Student: How does the starting antibody Fv sit on its target, the IIB component of a PTS system from the Terrabacteria group?

Target: MNILLICNAGMSTGIMRLRLEDELKRRGIEGSVNAVPLVELDDYIESAEVFLLGPQIRFAKDDVAAKAGNKLTMVIAPQDFGAMNAKKVMDDIIGNGVNV

Starting design: VH: QVQLVQSGAEVKKPGSSVKVSCKASGGTLRSYEISWVRQAPGQGLEYLGYIDMDQLNTRYNQKFKGRVTITADKSTSTAYMELSSLRSEDTAVYYCARLGGVLGGGSSSGYWGQGTMVTVSS VL: DVVMTQSPLSLPVTLGQPASISCRSSQSVEEIDGIILLYWFQQRPGQSPRRLIYKASSRDSGVPDRFSGSGSGTDFTLKISRVEAEDVGVYYCMQLTVDQYTFGQGTKLEIK

The predicted pose of the binder on its target:
């Protein structure tokens, strides 16, 4: 599972990326997590399988989904991002039927 | 491109509720944020809240929290806004709209429904 | 909460002349990765609003180039270089945050 975390650069983004990678390992799911700003999205569209938007850029969801096609695009809830709740985020990804 | 078609005008009594529908077409349900905005006669635009049509998460303007409920039916690509405990000051045209978008204007342009007049009178 | 204040609220303009509408925010409008979250809408008489400008200065598809947006921080401007009869209506600025959208009061543009 290759996850693209799209949000503004910062410590919170870096921590969330690492926690999502740890969650992949804990669940035995192969893959990676990349964190990019919205303006770099086009460079990662082909390789990414799941597109996660930080809550600060939720208004771009339609734009990202148009580029992602049939691949899952979802916005992380503000409370889940603020708490760095990678477990909840991964539960939501799997609950949307992403094959592992 | 997305088109938003709303339900017809309604006349309601004070203390009742109204539920306005907004059907989206021409895109994927997973990618649409639908916002609700109202406009009292001769007045400006007032934001009520939004729903993510895919994740079904909602956010409300705090002014209306407790009176407004926004829902969606994915199978029909339809959003609903219900306003309860109606008062005469709730008389307005109610719009559903896609307000945002930051990557390319044409494919994700904000579009507005035709509006639904809700009249609250005794 | 963010308050968006437009000036003027009523703008009579001679046909063919320029028009300028100011929008001031009580707090700096969010800018994410150089993207300013400031929008302009036009509502013609009897119609639903439509988006004219996104990202403070980008015109939507089909918007004439006589419309231009500018500004950053707290001060934003919509300009019409040469007003035409079809430009009559109410213009709204709007900003957004994580939680909500906020509109200005509107500016009614009229032909003198």
């Amino acid at each position: 599972m290759n996850i693209l975390l799209i949000c503004n650069a910062g410590m919170s983004t870096g921590i969330m990326r690492l926690r999502l990678e740890d969650e992949l390992k804990r669940r035995g799911i192969e893959g990676s997590v990349n964190a990019v700003p919205l303006v770099e999205l086009d460079d990662y569209i082909e390789s990414a399988e799941v597109f996660l938007l930080g809550p600060q850029i939720r208004f771009a969801k339609d734009d990202v989904a148009a580029k992602a096609g049939n691949k899952l695009t979802m916005v992380i809830a503000p409370q889940d991002f603020g708490a760095m709740n990678a477990k909840k985020v991964m539960d939501d990804i799997i609950g949307n039927g992403v094959n592992v | 491109q997305v088109q938003l078609v709303q339900s017809g005008a309604e006349v309601k009594k004070p203390g009742s509720s109204v539920k306005v529908s907004c059907k989206a077409s021409g895109g994927t349900l997973r990618s649409y944020e639908i916002s609700w905005v109202r406009q009292a006669p001769g007045q400006g635009l007032e934001y009520l809240g939004y729903i993510d049509m895919d994740q079904l998460n909602t956010r409300y303007n705090q002014k209306f929290k407790g009176r407004v409920t926004i829902t969606a039916d994915k199978s029909t690509s339809t959003a609903y806004m219900e306003l309860s405990s109606l008062r005469s000051e709730d008389t307005a045209v109610y719009y559903c709209a896609r307000l945002g978008g930051v990557l390319g204007g044409g494919s994700s342009s904000g579009y507005w429904g035709q509006g639904t007049m809700v009249t609250v009178s005794s | 909460d963010v308050v968006m204040t437009q000036s003027p609220l009523s703008l009579p303009v001679t046909l063919g002349q320029p028009a300028s509408i100011s929008c001031r925010s009580s707090q700096s409008v969010e800018e994410i990765d150089g993207i300013i979250l400031l929008y302009w809408f036009q509502q013609r008489p009897g119609q639903s609003p439509r988006r004219l400008i996104y990202k403070a200065s980008s015109r939507d598809s089909g918007v004439p180039d006589r419309f231009s947006g500018s500004g950053s921080g707290t001060d934003f401007t919509l300009k019409i270089s040469r007003v035409e009869a079809e430009d009559v209506g109410v213009y709204y600025c709007m900003q957004l945050t994580v939680d909500q959208y906020t509109f200005g009061q509107g500016t009614k543009l009229e032909i003198k």

Tutor: All structures and binding outcomes here are computed predictions, not measurements. Numbering is sequential along each chain; binder residues carry VH or VL, and unprefixed residues are the target's.

Phe59 lies against VH Val102 and VL Ile32, VL Leu37 and VL Leu96. Salt bridges surround it: VH Glu33 pairs with Arg58, VH Asp52 and VH Asp54 with Lys61, and VH Arg98 with Asp62.

Student: What does VH Gln55Ile + VH Gly104Ala do?

Tutor: Predicted affinity decreases, so the starting design stays. VH Gln55 hydrogen-bonds to Lys61 and the Val75 backbone, which isoleucine's side chain cannot do, while VH Gly104 has no consistent contact. Lost hydrogen bonds are a plausible cause, but the mutant cannot be placed reliably.

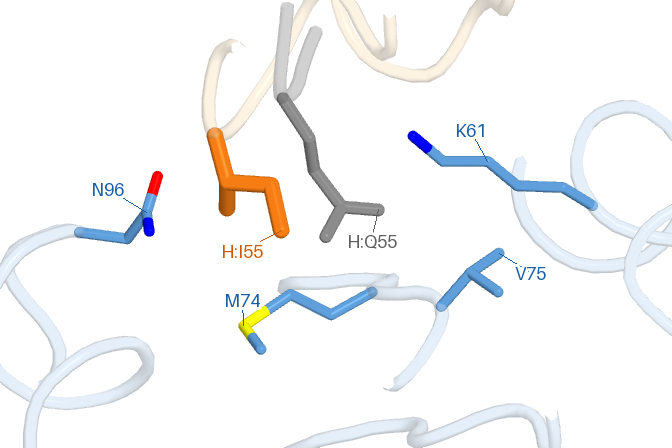
VH Gln55Ile near Lys61, Met74 and Val75, with the old side chain gray, the new one orange and target residues blue. The close-ups each come from a single predicted structure, whose polar contacts are dashed; some don't hold up in repeat predictions, and the text doesn't count them.

Student: And VH Gly101Lys + VL Val98Phe?

Tutor: Predicted affinity is essentially unchanged, and neither is kept. The lysine adds a salt bridge to Asp63, and the phenylalanine preserves valine's contacts with Pro55, Gln56 and Arg58. Packing lost elsewhere, on Pro78 and Asp62, may offset the new bridge.

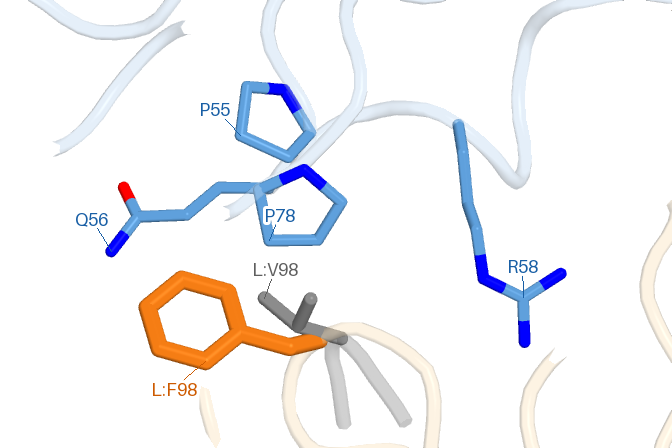
VL Val98Phe beside Pro55, Gln56, Arg58 and Pro78.

Student: What about VL Asp33Glu + VL Leu96Glu?

Tutor: The modelled interface improves, making this the current lead. The longer VL Glu33 hydrogen-bonds to the backbone of both Leu38 and Val39, where aspartate reaches only that of Leu38. VL Glu96 still rests against Phe59 and adds a salt bridge to Arg58. Either or both could explain the gain.

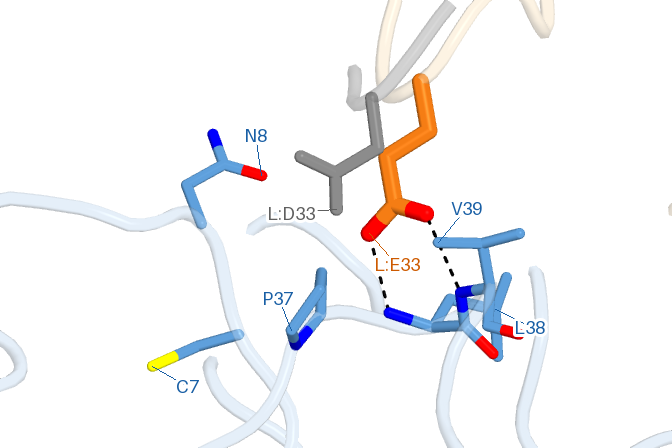
VL Asp33Glu alongside Pro37, Leu38 and Val39.

Student: How does VH Arg30Lys fare?

Tutor: Predicted affinity increases, and the substitution is carried forward. Arginine lies against Ala65, whereas lysine only grazes Asn70, so the contacts do not explain the gain.

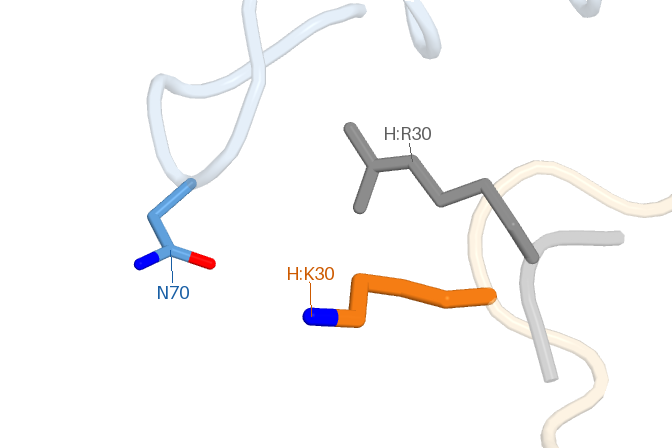
VH Arg30Lys near Asn70, with the old binder overlaid on the new pose.

Student: What happens with VH Tyr50Arg + VH Gly101Ser?

Tutor: The modelled interface deteriorates, so both are dropped. VH Tyr50 packs against Arg58 and hydrogen-bonds to it; arginine instead brings a positive charge close, probably causing repulsion. The serine gains a hydrogen bond to the Phe59 backbone, but the bridge from VH Arg98 to Asp62 disappears.

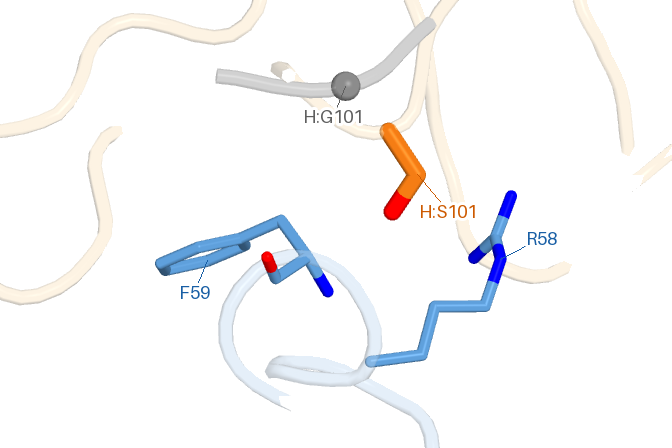
VH Gly101Ser by Arg58 and Phe59, with the old binder overlaid on the new pose.

Student: And VH Leu103Arg + VL Ile35Ala?

Tutor: Predicted affinity decreases sharply, and the current lead stands. VH Leu103 touches Asp62 and hydrogen-bonds to it through its backbone, while arginine finds no stable partner. VL Ala35 still meets Phe59, with a smaller side chain, and VH Gln55 lets go of Val75. The two substitutions cannot be judged separately.

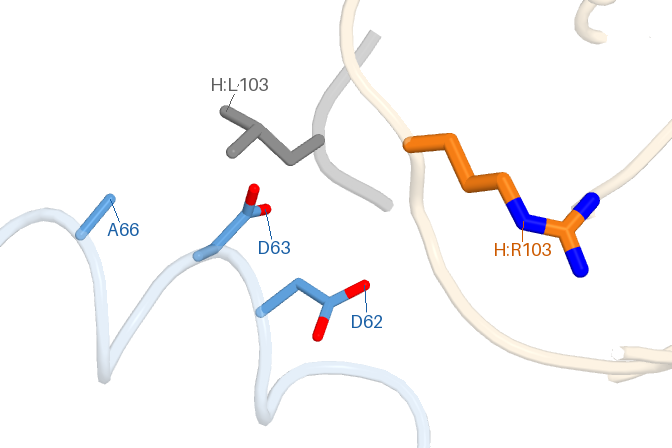
VH Leu103Arg with Asp62, Asp63 and Ala66.

Student: What does VL Val98Trp give?

Tutor: About the same predicted affinity, so valine stays. Tryptophan trades packing on Pro55 and Gln56 for Pro78. The backbone hydrogen bond to Arg58 survives, which may explain why a larger side chain is tolerated.

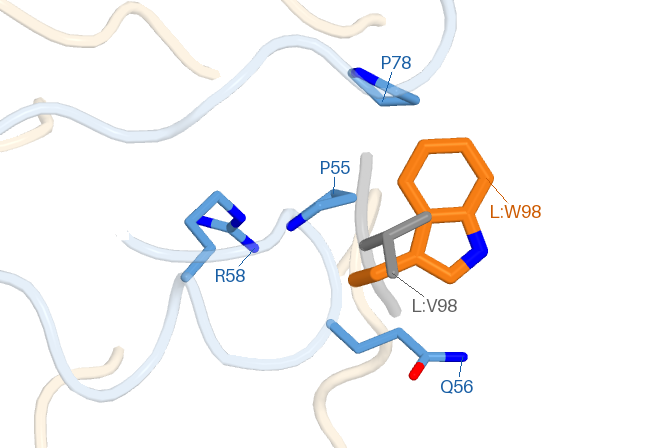
VL Val98Trp among Pro55, Gln56, Arg58 and Pro78.

Student: How about VH Gly101Ile?

Tutor: The modelled interface deteriorates greatly, and glycine is retained. Isoleucine gains packing against Phe59, which glycine only brushes, but VH Val102 loses its own contact there and VH Arg98 loses its bridge to Asp62. Since the mutant with lysine here holds level, branching near the backbone may matter more than size.

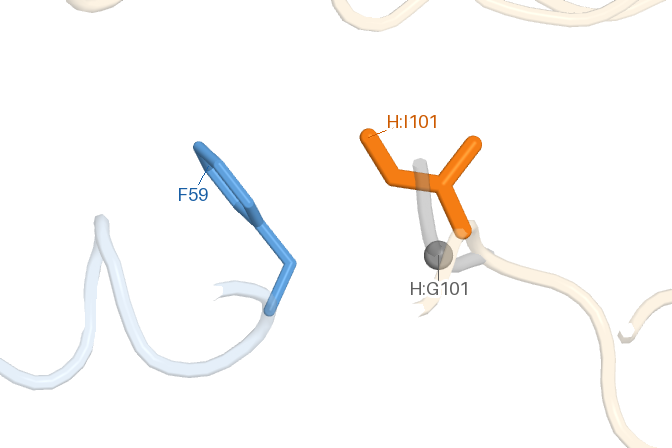
VH Gly101Ile beside Phe59, with the old binder overlaid on the new pose.

Student: And VH Asp52Asn?

Tutor: There is a large decrease in predicted affinity, so aspartate stays. Asparagine is similar in shape but neutral, and the salt bridge to Lys61 dwindles to a glancing contact. That suggests the charge itself matters.

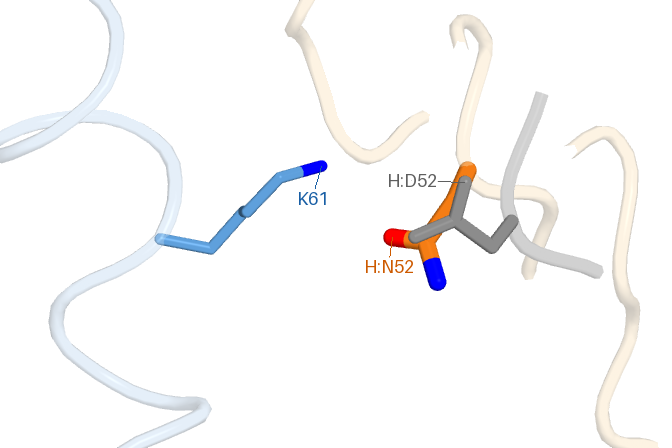
VH Asp52Asn next to Lys61.

Student: What comes of VL Leu37Ala?

Tutor: Predicted affinity decreases steeply, and the mutant is set aside. Leucine sits against Phe59; with alanine, no dependable binding arrangement emerges. Shortening it probably removes part of the hydrophobic wall around that ring.

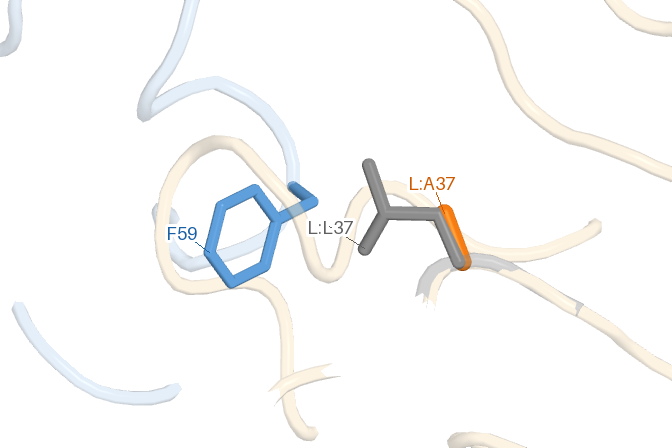
VL Leu37Ala by Phe59, with the mutant overlaid on the earlier design's pose.

Student: What about VH Gln55Tyr + VL Asp99Arg?

Tutor: The modelled interface deteriorates badly, and neither is kept. The mutant's placement is uncertain, so explanations are tentative. Tyrosine may not reproduce glutamine's hydrogen bond to the Val75 backbone, and arginine reverses a charge at the fringe of Arg58.

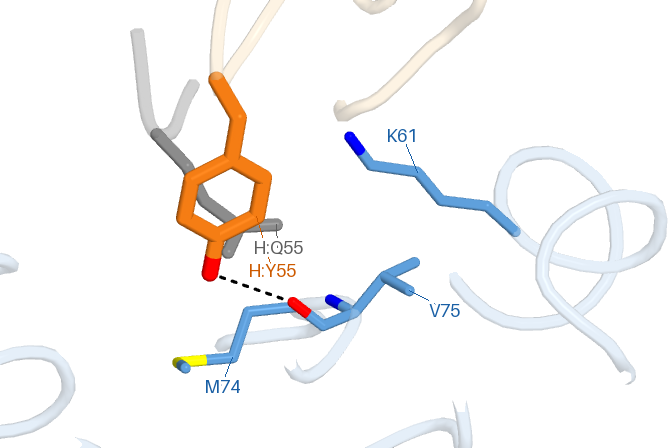
VH Gln55Tyr near Lys61, Met74 and Val75.

Student: How does VH Asn57Asp + VH Ser107Gly do?

Tutor: Predicted affinity increases, and this becomes the current lead. Neither original residue holds a contact; the aspartate just brushes Val75, and the glycine has no regular partner. VH Val102 gains packing against Asp63, so the benefit may be indirect.

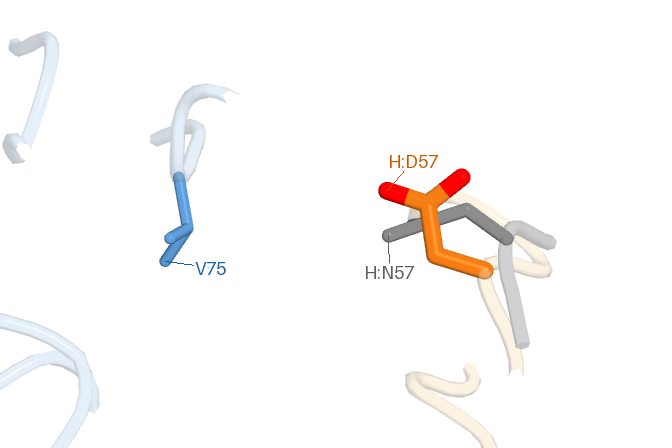
VH Asn57Asp near Val75.

Student: And VH Val102Thr + VL Glu33Asn?

Tutor: This pair greatly decreases predicted affinity and is discarded. Threonine adds hydrogen bonds to Phe59 and Asp63 but gives up valine's packing on Ala60 and Asp63. Asparagine loses glutamate's hydrogen bonds to the Leu38 and Val39 backbone. The new polar contacts apparently do not compensate.

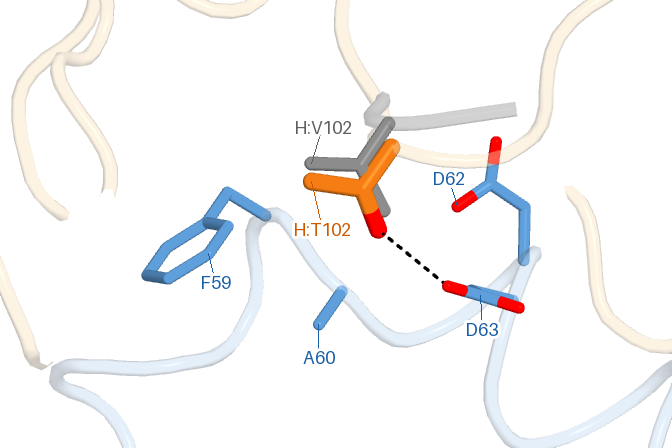
VH Val102Thr with Phe59, Ala60, Asp62 and Asp63.

Student: What does VH Ser31Trp + VL Glu33Asp do?

Tutor: The modelled interface deteriorates markedly, leaving the current lead in place. Tryptophan loses serine's contact with Lys61. Aspartate keeps the charge but loses the bonds to Leu38 and Val39, suggesting that reach matters. VH Val102 and VH Leu103 also lose their hydrogen bonds to Asp62, so the cause is not isolated.

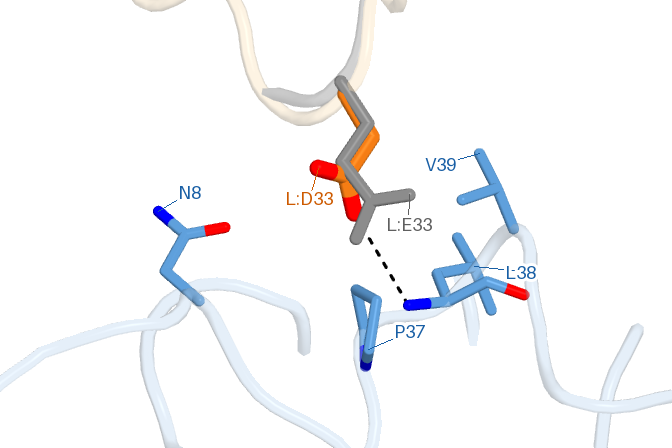
VL Glu33Asp beside Asn8, Pro37, Leu38 and Val39.

Student: And VL Glu33Trp + VL Val98Thr?

Tutor: Predicted affinity decreases, so neither is adopted. Threonine keeps valine's contacts. Tryptophan spreads onto Cys7, Asn8 and Ile57 and hydrogen-bonds to Asn8, but forfeits the bonds to the Leu38 and Val39 backbone, which broader packing may be unable to replace.

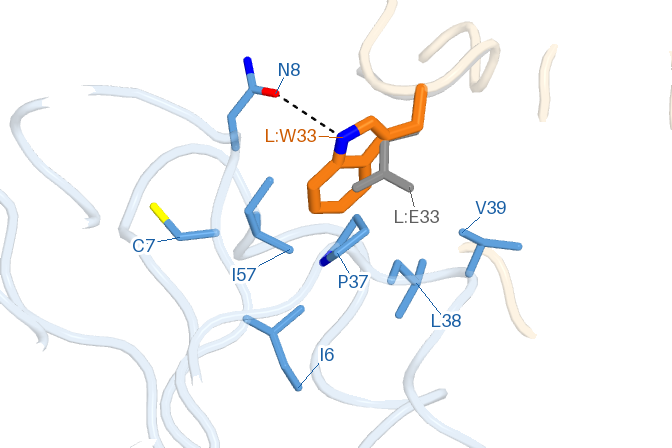
VL Glu33Trp among Cys7, Asn8, Pro37, Leu38, Val39 and Ile57.

Student: Which design is best overall?

Tutor: The one carrying VH Arg30Lys + VH Asn57Asp + VH Ser107Gly + VL Asp33Glu + VL Leu96Glu. Its predicted affinity is far above the start's, and its interface is confidently modelled.

Final design: VH: QVQLVQSGAEVKKPGSSVKVSCKASGGTLKSYEISWVRQAPGQGLEYLGYIDMDQLDTRYNQKFKGRVTITADKSTSTAYMELSSLRSEDTAVYYCARLGGVLGGGGSSGYWGQGTMVTVSS VL: DVVMTQSPLSLPVTLGQPASISCRSSQSVEEIEGIILLYWFQQRPGQSPRRLIYKASSRDSGVPDRFSGSGSGTDFTLKISRVEAEDVGVYYCMQETVDQYTFGQGTKLEIK

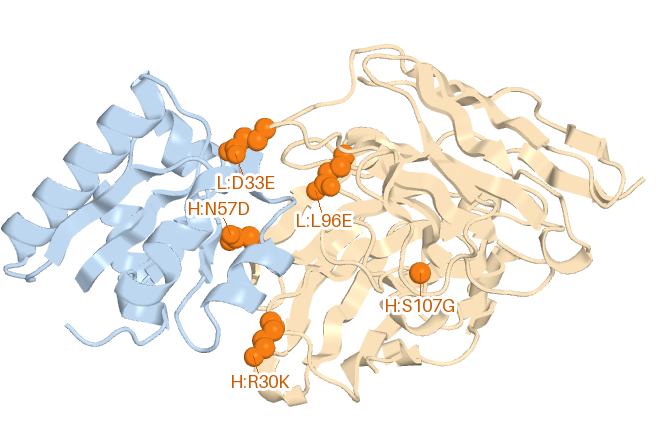
The whole final complex, with the target pale blue, the binder pale orange and side chains that differ from the start as orange spheres.

Student: So what does this target want from a binder?

Tutor: The predictions favor aliphatic side chains around Phe59, notably VL Leu37, alongside VL Ile32, VL Ile35 and VH Val102. Around these they favor complementary charges: VH Asp52 and VH Asp54 for Lys61, VH Glu33 and VL Glu96 for Arg58, and VH Arg98 for Asp62. Paired substitutions suggest, less firmly, keeping VH Tyr50, VH Leu103 and the long polar side chains that reach target backbone, VL Glu33 and VH Gln55. VL position 98 tolerates aromatics without evident benefit. The predictions argue against neutralizing VH Asp52, shrinking VL Leu37, putting isoleucine at VH position 101, or placing positive charge beside Arg58.